# Design review: a minibinder against HicB

The target is the protein annotated as pilus assembly protein HicB, and the chain used here may be one domain of it.

Target sequence: MAKRILVTIEFGEDGTYSCYSEQPIGDYALIDGDGASVAEAKKDFLNAVEECRQAHPDDTRYSNLAFEYKYDLRSFFNYFNFLNVTEIAKRAGVNPSLMRQYTSGVKTAGETTYKKLSSCISQIKSELQTASF

Starting binder, 66 residues: MVRIDGRGIRVEGDPEAVRDAEAELERYFEEEAPELSERRKERMRRAVREAKEAIERRYAAEEARR

The predicted pose of the binder on its target:
Amino acid sequence: MAKRILVTIEFGEDGTYSCYSEQPIGDYALIDGDGASVAEAKKDFLNAVEECRQAHPDDTRYSNLAFEYKYDLRSFFNYFNFLNVTEIAKRAGVNPSLMRQYTSGVKTAGETTYKKLSSCISQIKSELQTASF
Amino acid sequence: MVRIDGRGIRVEGDPEAVRDAEAELERYFEEEAPELSERRKERMRRAVREAKEAIERRYAAEEARR
């Protein structure tokens, strides 16, 4: 059974994206990666995990891992860049101008906004699961 | 002690071995990786502190059991 590891993805003031473990993985207190895009940061993180696993080849704590990624809003739409931010905002009941401020980092979204967006994304996942061509 | 293996950080040993872990990390920043962002350095500091404290708690619990 896969061990679930929480991984945070966020944009920083230095203009880079970070991808890092929220908890220890085996004996490693922290494994992290970064990059100019979320895709690059995730790749860097996964490479770091693989390097750690290769340093301990007989240790099963580094195998069979499942990562759960938590994003800030800018990072989310950087990775899922095929999603229309304005249309997602409309669906979620979030003001589109305010949403653009959240995704650009000008403003920080509060708990209510995150709940609306989470609900919206969950509904989209559900609709897609029963849709086909 | 602090070991940086690839891009992972290990904090190893008994309470005496990890006593200076934060200082070891600061030396690593100064000598090996001065280019790391302050955000990444602070994240690493938190991880080392938490790992050190976990080791200290584990050994304190072992002492109390005796």

The site centers on a target strand running from Ala29 to Asp32, with neighboring strands, loops and a helix. It mixes acidic side chains, such as Glu10, Asp27, Asp32 and Asp44, with the hydrophobic surfaces of Tyr20, Tyr28 and Leu30. The starting binder lays its second strand alongside this strand and rests its second helix on the face of the sheet.

The structures and every effect on binding described here are computational predictions, with no measurement behind them. Each candidate makes one or more swaps in the current lead, initially the starting binder, and is compared with it.

## 1. Arg10Phe

Arg10, on the binder's second strand, lies against target Asp27 and Tyr28, with a salt bridge to Asp27 and a hydrogen bond to His56. The candidate ranks worse. Phenylalanine touches the same residues without the polar bonds, and binder Arg7 leaves target Ala48. In this setting, the ring apparently does not repay those losses.

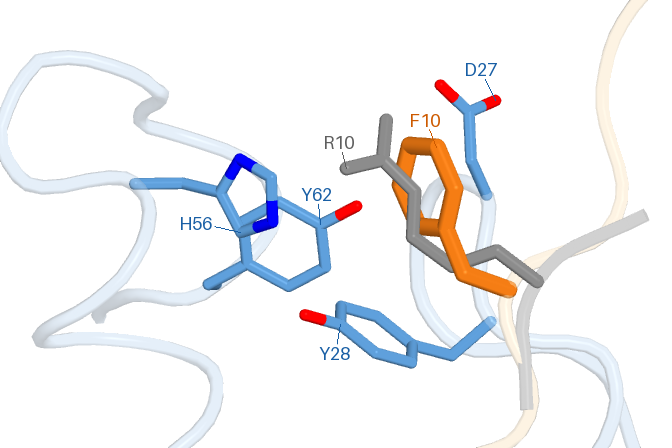
Arg10Phe, with the old side chain in gray, the new one in orange, and target Asp27, Tyr28, His56 and Tyr62 in blue. Only one of the repeated predictions is pictured each time, with dashes for its possible hydrogen bonds; a bond that most other predictions lack is treated as absent in the text.

## 2. Gly8Thr/Glu12Ala/Arg40Val

On the binder strand, Gly8 only grazes target Tyr28, Leu30, Ile31 and Cys52, and Glu12 has no stable partner. Arg40, on the binder's second helix, pairs with target Asp32 and Asp34. This combination ranks better and becomes the current lead.

Thr8 packs against target Tyr28 and Ile31, and Ala12 against Asp27. Val40 disengages, while binder Arg7 moves from target Asp44 to Asp32. Filling space at position 8 or removing an acid near Asp27 could help, but neither swap is tested alone.

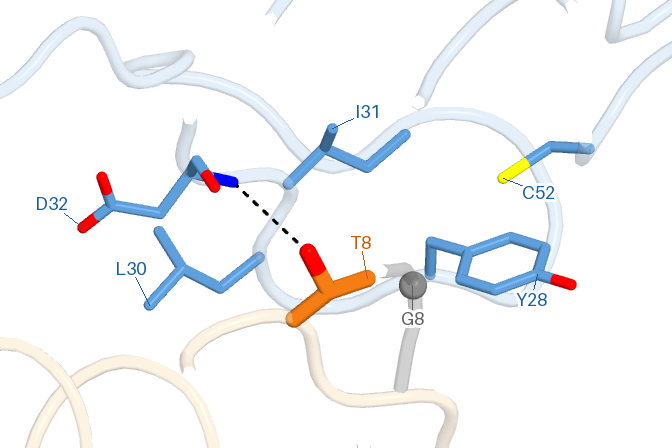
Gly8Thr beside target Tyr28, Leu30, Ile31 and Cys52.

## 3. Thr8Pro/Ala23Glu

Binder Thr8 sits against target Tyr28 and Ile31, whereas Ala23, in the binder's first helix, makes no lasting contact. The pair is computed to be strongly unfavorable. Pro8 trades target Ile31 for Cys52, and Glu23 finds no partner. Proline lacks a backbone NH and may distort the strand, although an effect of Glu23 cannot be excluded.

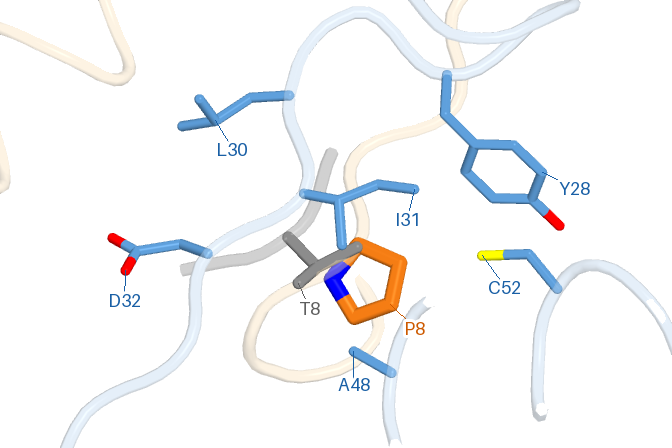
Thr8Pro among target Tyr28, Ile31, Ala48 and Cys52.

## 4. Arg7Asn

From the loop before the binder's second strand, Arg7 forms salt bridges with target Asp32 and Asp34 and a hydrogen bond with Ser18. Asparagine ranks worse. It retains only packing against Asp32, suggesting that this acidic patch suits a long, positively charged side chain.

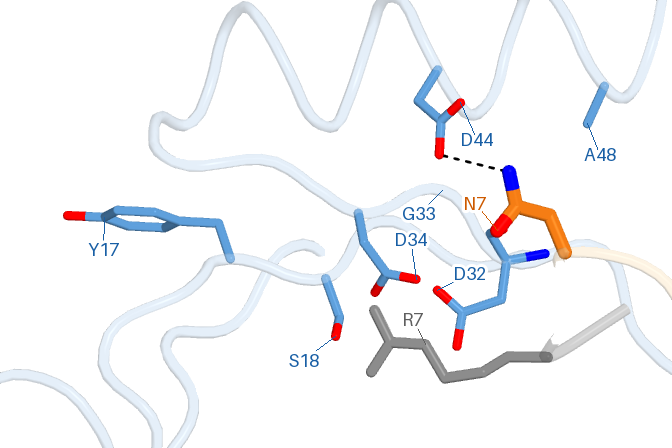
Arg7Asn with target Ser18, Asp32, Asp34 and Asp44.

## 5. Val11Tyr/Ala51Lys

Binder Val11 shares a backbone hydrogen bond with target Asp27, and Ala51, on the binder's second helix, just brushes target Ala29. The candidate ranks far worse. No reliable binding arrangement is predicted, so contacts cannot explain the result. A bulky tyrosine may disturb the strand pairing, but the lysine could also contribute.

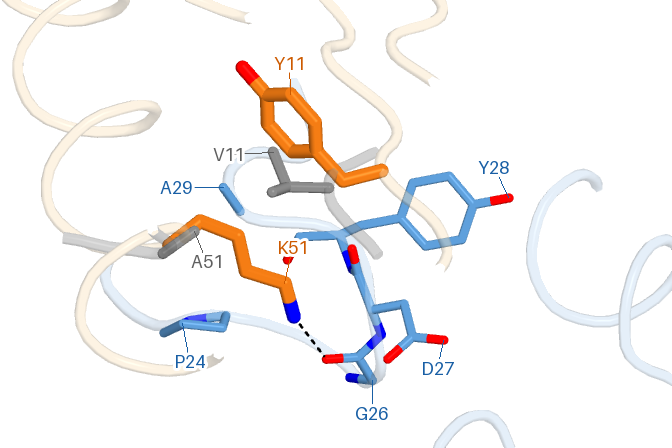
Val11Tyr/Ala51Lys near target Pro24, Asp27, Tyr28 and Ala29.

## 6. Arg7Asn/Arg10Asn/Arg39Lys

These binder arginines all pair with target acids: Arg7 with Asp32 and Asp34, Arg10 with Asp27, and the helical Arg39 with Glu10 and Asp72. Replacing them together is computed to be highly unfavorable, and the binder's placement becomes uncertain. Lost charge complementarity is a plausible cause, given that Arg7Asn already costs something alone.

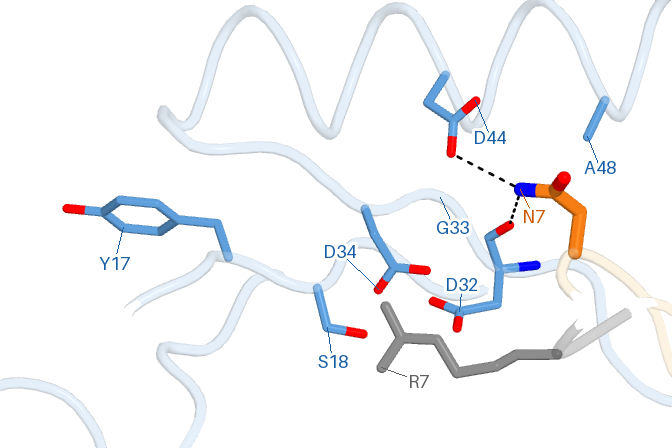
The Arg7Asn swap, shown with target Ser18, Asp32 and Asp34.

## 7. Arg7Ile/Ala12Leu

Binder Arg7 reaches target Ser18, Asp32 and Asp34, while binder Ala12 rests on target Asp27. With these swaps the design ranks far worse and cannot be positioned with confidence. Both put sizable hydrophobic groups where the lead meets carboxylates, a likely mismatch, though their separate costs are unknown.

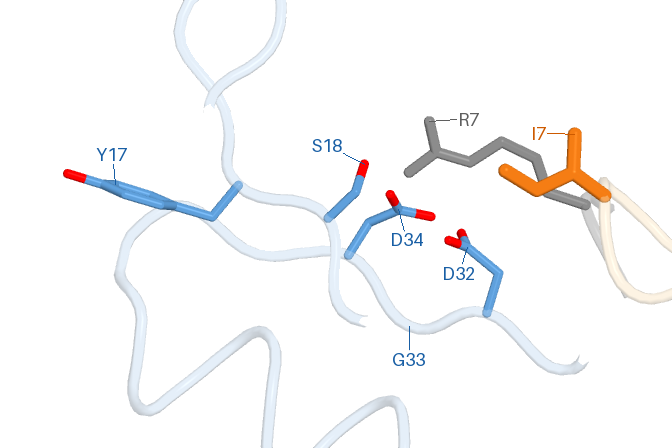
Arg7Ile near target Tyr17, Ser18, Asp32 and Asp34.

## 8. Val11Ile/Ala12Glu/Glu35Asp

Binder Val11 and Ala12 meet target Asp27 through backbone bonding and packing, respectively. Glu35, in a binder loop, has no regular contact. The result is computed to be strongly unfavorable, with no dependable complex to inspect. Glutamate might repel Asp27, but the starting binder also carries Glu12 and still forms an interface, so that is at most a partial explanation.

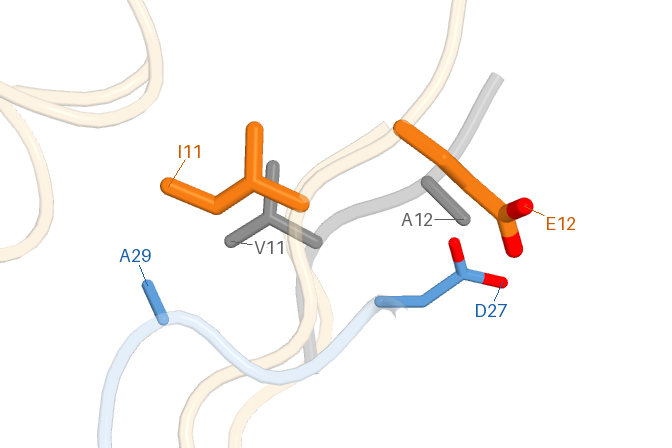
Val11Ile/Ala12Glu beside target Asp27 and Ala29.

## 9. Ile9Leu/Arg39Tyr/Arg43Gln

Binder Ile9 pairs its backbone with target Ala29 and Leu30. On the binder helix, Arg39 engages target Glu10 and Asp72, and Arg43 bridges target Glu10 and Asp32 while lying over Tyr20 and Leu30. This candidate ranks far worse. Its docking is too uncertain to interpret, perhaps because the strand and helix contacts are disturbed at once.

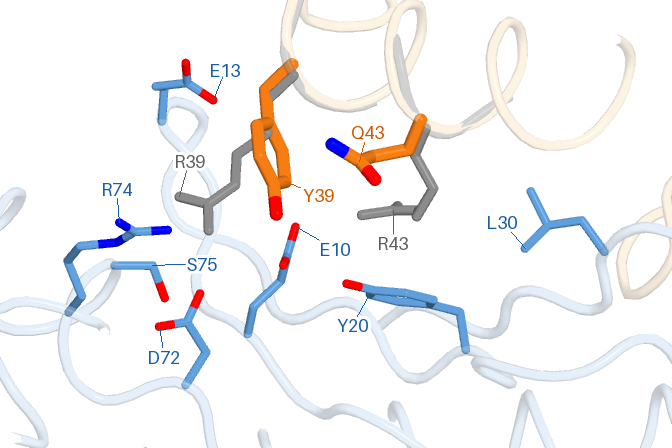
Arg39Tyr/Arg43Gln laid onto the earlier design's pose, with target Glu10, Tyr20, Leu30 and Asp72.

## 10. Thr8Tyr/Ile9Tyr

In the paired binder strand, Thr8 contacts target Tyr28 and Ile31, and the Ile9 side chain contacts target Leu30. The tyrosines are computed to be very unfavorable. No trustworthy binding mode emerges, possibly because adjacent large rings keep the backbones from approaching closely enough to pair.

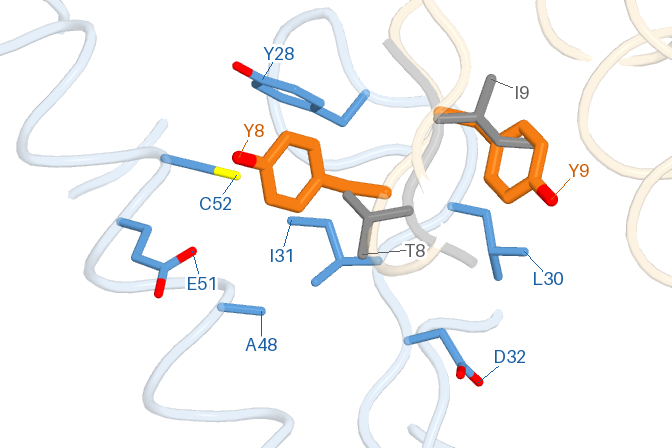
Thr8Tyr/Ile9Tyr among target Tyr28, Leu30, Ile31 and Cys52.

## 11. Arg10Met/Arg43Thr

Binder Arg10 forms a salt bridge with target Asp27. Binder Arg43 spans target Glu10, Ser18, Tyr20, Leu30 and Asp32. The pair ranks far worse than the current lead.

Met10 keeps the packing against target Asp27 and Tyr28 without the salt bridge, Thr43 reaches only Tyr20, and the binder shifts on the target. Lost charge and threonine's poor fit to a helix may both matter.

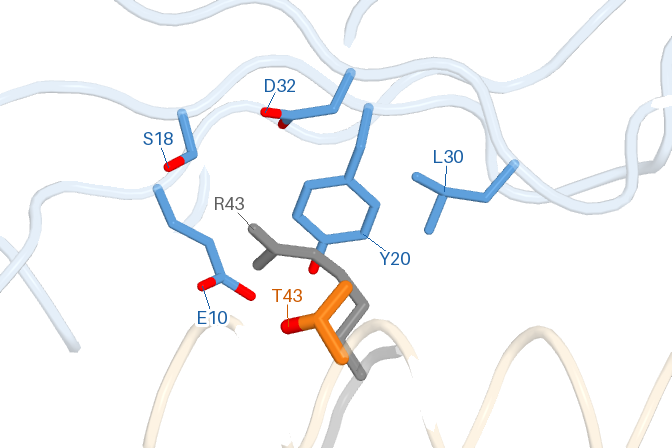
Arg43Thr with target Glu10, Tyr20, Leu30 and Asp32.

## 12. Thr8Leu/Ala47Gly

Binder Thr8 touches target Tyr28 and Ile31, and Ala47 seats the binder helix on target Ala29 and Leu30. These swaps are computed to be strongly unfavorable. Leu8 adds contact with target Cys52, but Gly47 scarcely reaches Ala29. Glycine may cost both packing and helix stability, or leucine may be too large despite its added contact.

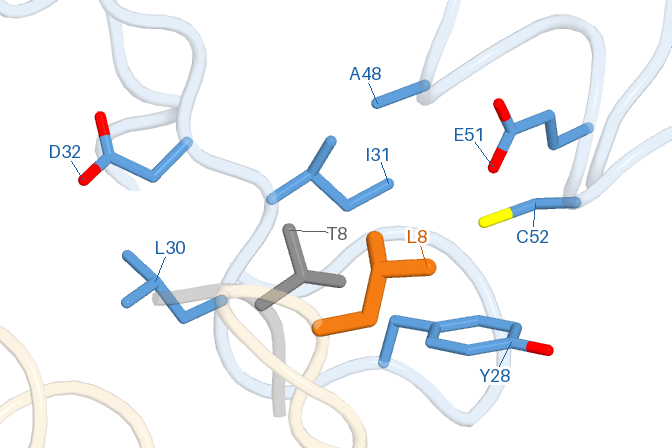
Thr8Leu beside target Tyr28, Ile31, Ala48 and Cys52.

## 13. Ile9Leu/Arg10Lys

Binder Ile9 lies against target Leu30, and binder Arg10 against target Asp27 and Tyr28. The candidate ranks worse. Leu9 preserves the backbone pairing and adds packing with target Ala29, while Lys10 stays in contact but forms no salt bridge. Binder Arg7 also switches its salt bridge from target Asp32 to Asp44. The contacts do not single out a cause.

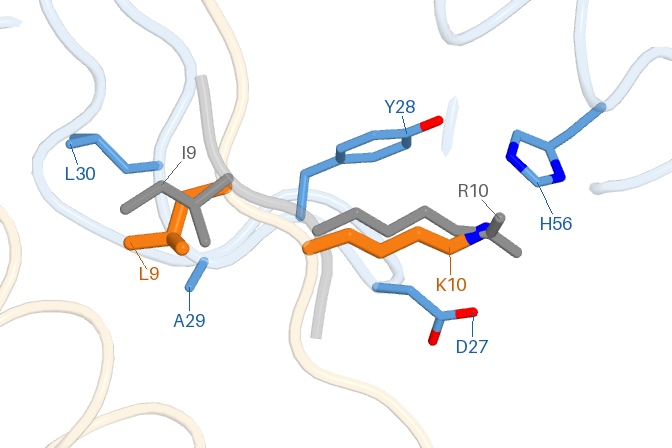
Ile9Leu/Arg10Lys along target Asp27, Tyr28, Ala29 and Leu30.

## 14. Arg10Phe

In the current lead, binder Arg10 meets target Asp27 and Tyr28, pairing with the acid but lacking its original hydrogen bond to His56. This time the swap ranks better and is carried forward.

Phe10 covers target Asp27, Tyr28 and His56, and binder Ile9 gains packing with target Ala29. The ring has the same partners as in candidate 1, so the reversal points to the Gly8Thr/Glu12Ala/Arg40Val background. With the His56 bond already gone, there may be less to lose by removing arginine.

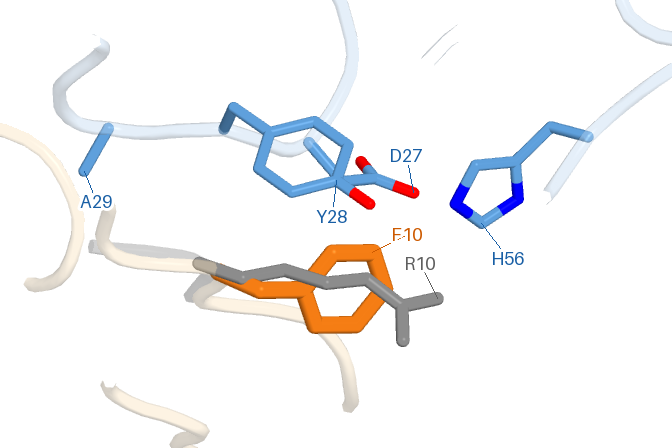
Arg10Phe with target Asp27, Tyr28, Ala29 and His56.

## 15. Gly6Arg/Ile9Val

Gly6, in the binder loop, has no consistent partner, while binder Ile9 both pairs and packs with target Ala29 and Leu30. The combination is computed to be favorable and becomes the current lead.

Val9 keeps those contacts, and Arg6 only skims target Asp32. Binder Arg7 exchanges its salt bridge to Asp32 for a backbone hydrogen bond and turns its side chain toward target Asp44. Longer backbone pairing or added positive charge may help, but similar Arg7 contacts appear in candidates 11 and 13, so they alone do not ensure a gain.

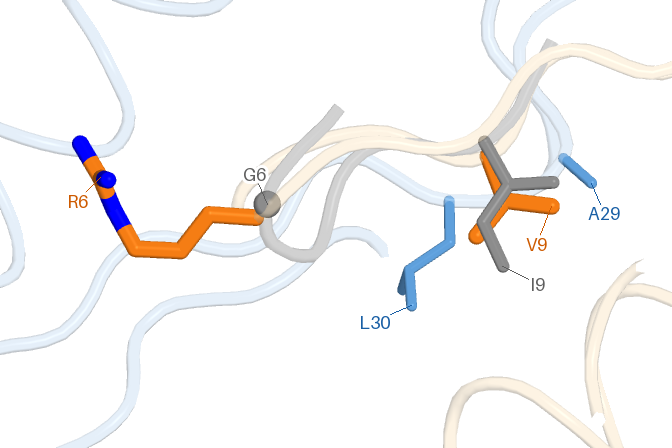
Gly6Arg/Ile9Val, shown with target Ala29 and Leu30.

## 16. Arg39Leu/Arg43Asn

Binder Arg39 now touches target Gly12, pairs with Asp14 and hydrogen-bonds to Thr16 and Ser18. Binder Arg43 still bridges target Glu10 and Asp32. The candidate ranks about level with the current lead and is not kept.

Leu39 packs against target Glu10, Gly12 and Ser18, and Asn43 against Tyr20. Binder Val40 and Met44 pick up target Asp32 and Leu30, respectively. The new packing may offset the lost salt bridges.

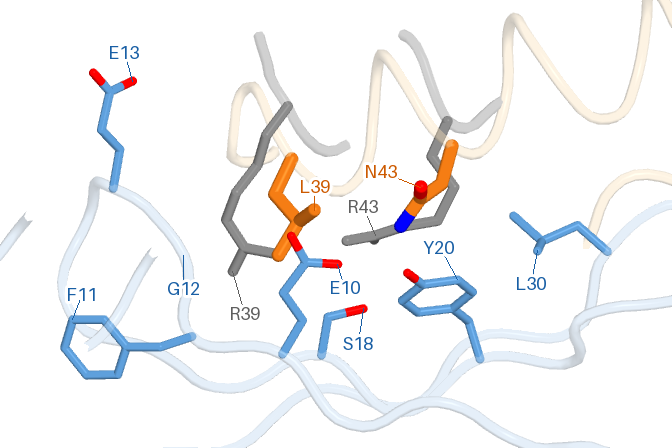
Arg39Leu/Arg43Asn over target Glu10, Gly12, Ser18 and Tyr20.

## 17. Ala51Tyr

Binder Ala51 makes only glancing contact with target Ala29. Tyrosine is computed to be roughly neutral, and the lead keeps alanine. The ring reaches target Pro24, Asp27 and Ala29 and hydrogen-bonds to Asp27. However, binder Ala12 and Ser37 lose their packing against target Asp27 and Asp14, so gains and losses may cancel.

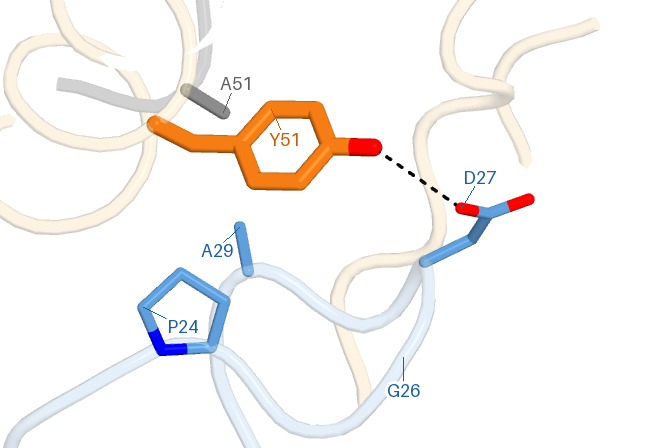
Ala51Tyr near target Pro24, Gly26, Asp27 and Ala29.

## 18. Arg7Gln/Val9Ala/Arg39Leu

Binder Arg7 now pairs with target Asp44 and Glu51. Binder Val9 rests on target Ala29 and Leu30, and binder Arg39 bonds to target Asp14, Thr16 and Ser18. Together the swaps rank worse.

Gln7 hydrogen-bonds to target Asp44 without any salt bridge, Ala9 retains only the backbone pairing, and Leu39 touches target Glu10. Lost charge at position 7 would fit candidate 4, though the other swaps may share the cost.

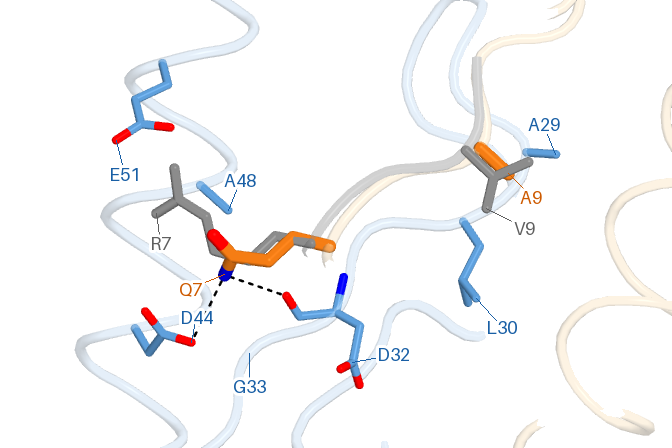
Arg7Gln/Val9Ala with target Ala29, Leu30, Asp32, Asp44 and Glu51.

## 19. Phe10Ile/Arg43Val

Binder Phe10 covers target Asp27, Tyr28 and His56. Binder Arg43 lies over target Tyr20 and Leu30 and pairs with Glu10 and Asp32. The candidate is computed to be highly unfavorable.

Ile10 no longer reaches His56, Val43 keeps the packing without the salt bridges, and binder Val11 loses its backbone bond to target Asp27. A loosened strand end and a beta-branched residue in the helix are both plausible causes.

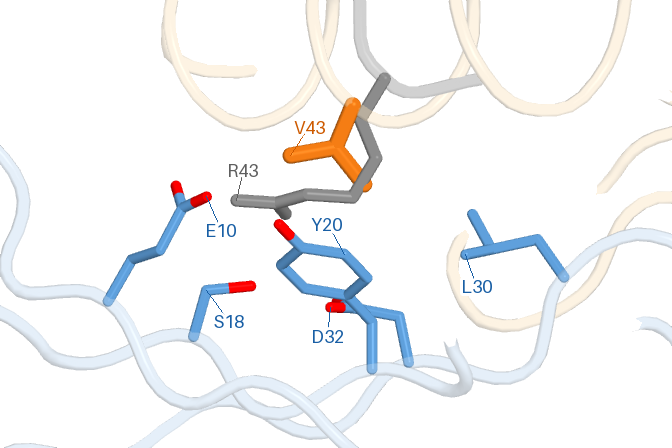
Arg43Val beside target Glu10, Tyr20, Leu30 and Asp32.

## The resulting design

Candidate 15 is the best overall. It carries Gly6Arg/Gly8Thr/Ile9Val/Arg10Phe/Glu12Ala/Arg40Val, ranks far better than the starting binder and has a confidently predicted interface.

Final sequence: MVRIDRRTVFVAGDPEAVRDAEAELERYFEEEAPELSERVKERMRRAVREAKEAIERRYAAEEARR

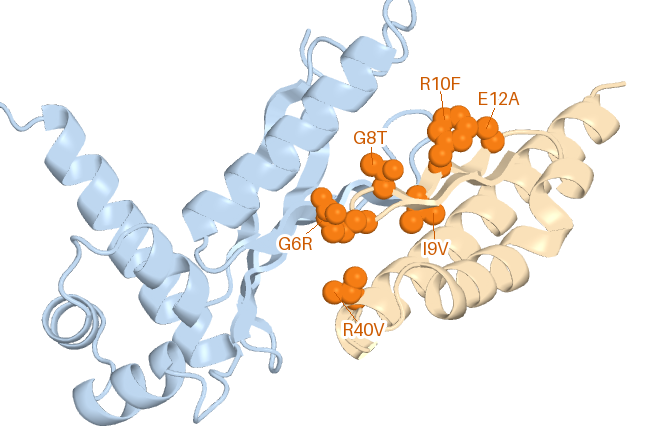
The whole final complex, with the target in pale blue, the binder in pale orange and the side chains that differ from the start as orange spheres.

## What HicB wants from a binder

The predictions favor a binder whose residues 7 to 11 pair backbone to backbone with the target between Asp27 and Asp32. Arginine suits position 7, probably because it can reach several target acids, and every candidate replacing it ranks worse. The best design has modest, strand-friendly side chains in Thr8, Val9 and Val11, followed by a small, neutral Ala12. Phenylalanine at 10, against target Tyr28 and His56, is favored only after the swaps of candidate 2, so a rejected swap can merit another look once its surroundings change.

On the binder helix, Arg39 and Arg43 meet the acidic face of the sheet, and Ala47 sits against target Ala29. These arginines are replaceable at least by Leu39 with Asn43, which ranks about the same. Extra contacts from tyrosine at 51 bring no predicted gain.

The predictions disfavor candidates with proline or bulky residues at 8, tyrosine at 9 or 11, leucine or glutamate at 12, threonine or valine at 43, or glycine at 47. Each of these warnings comes from combined swaps, so the individual costs remain uncertain.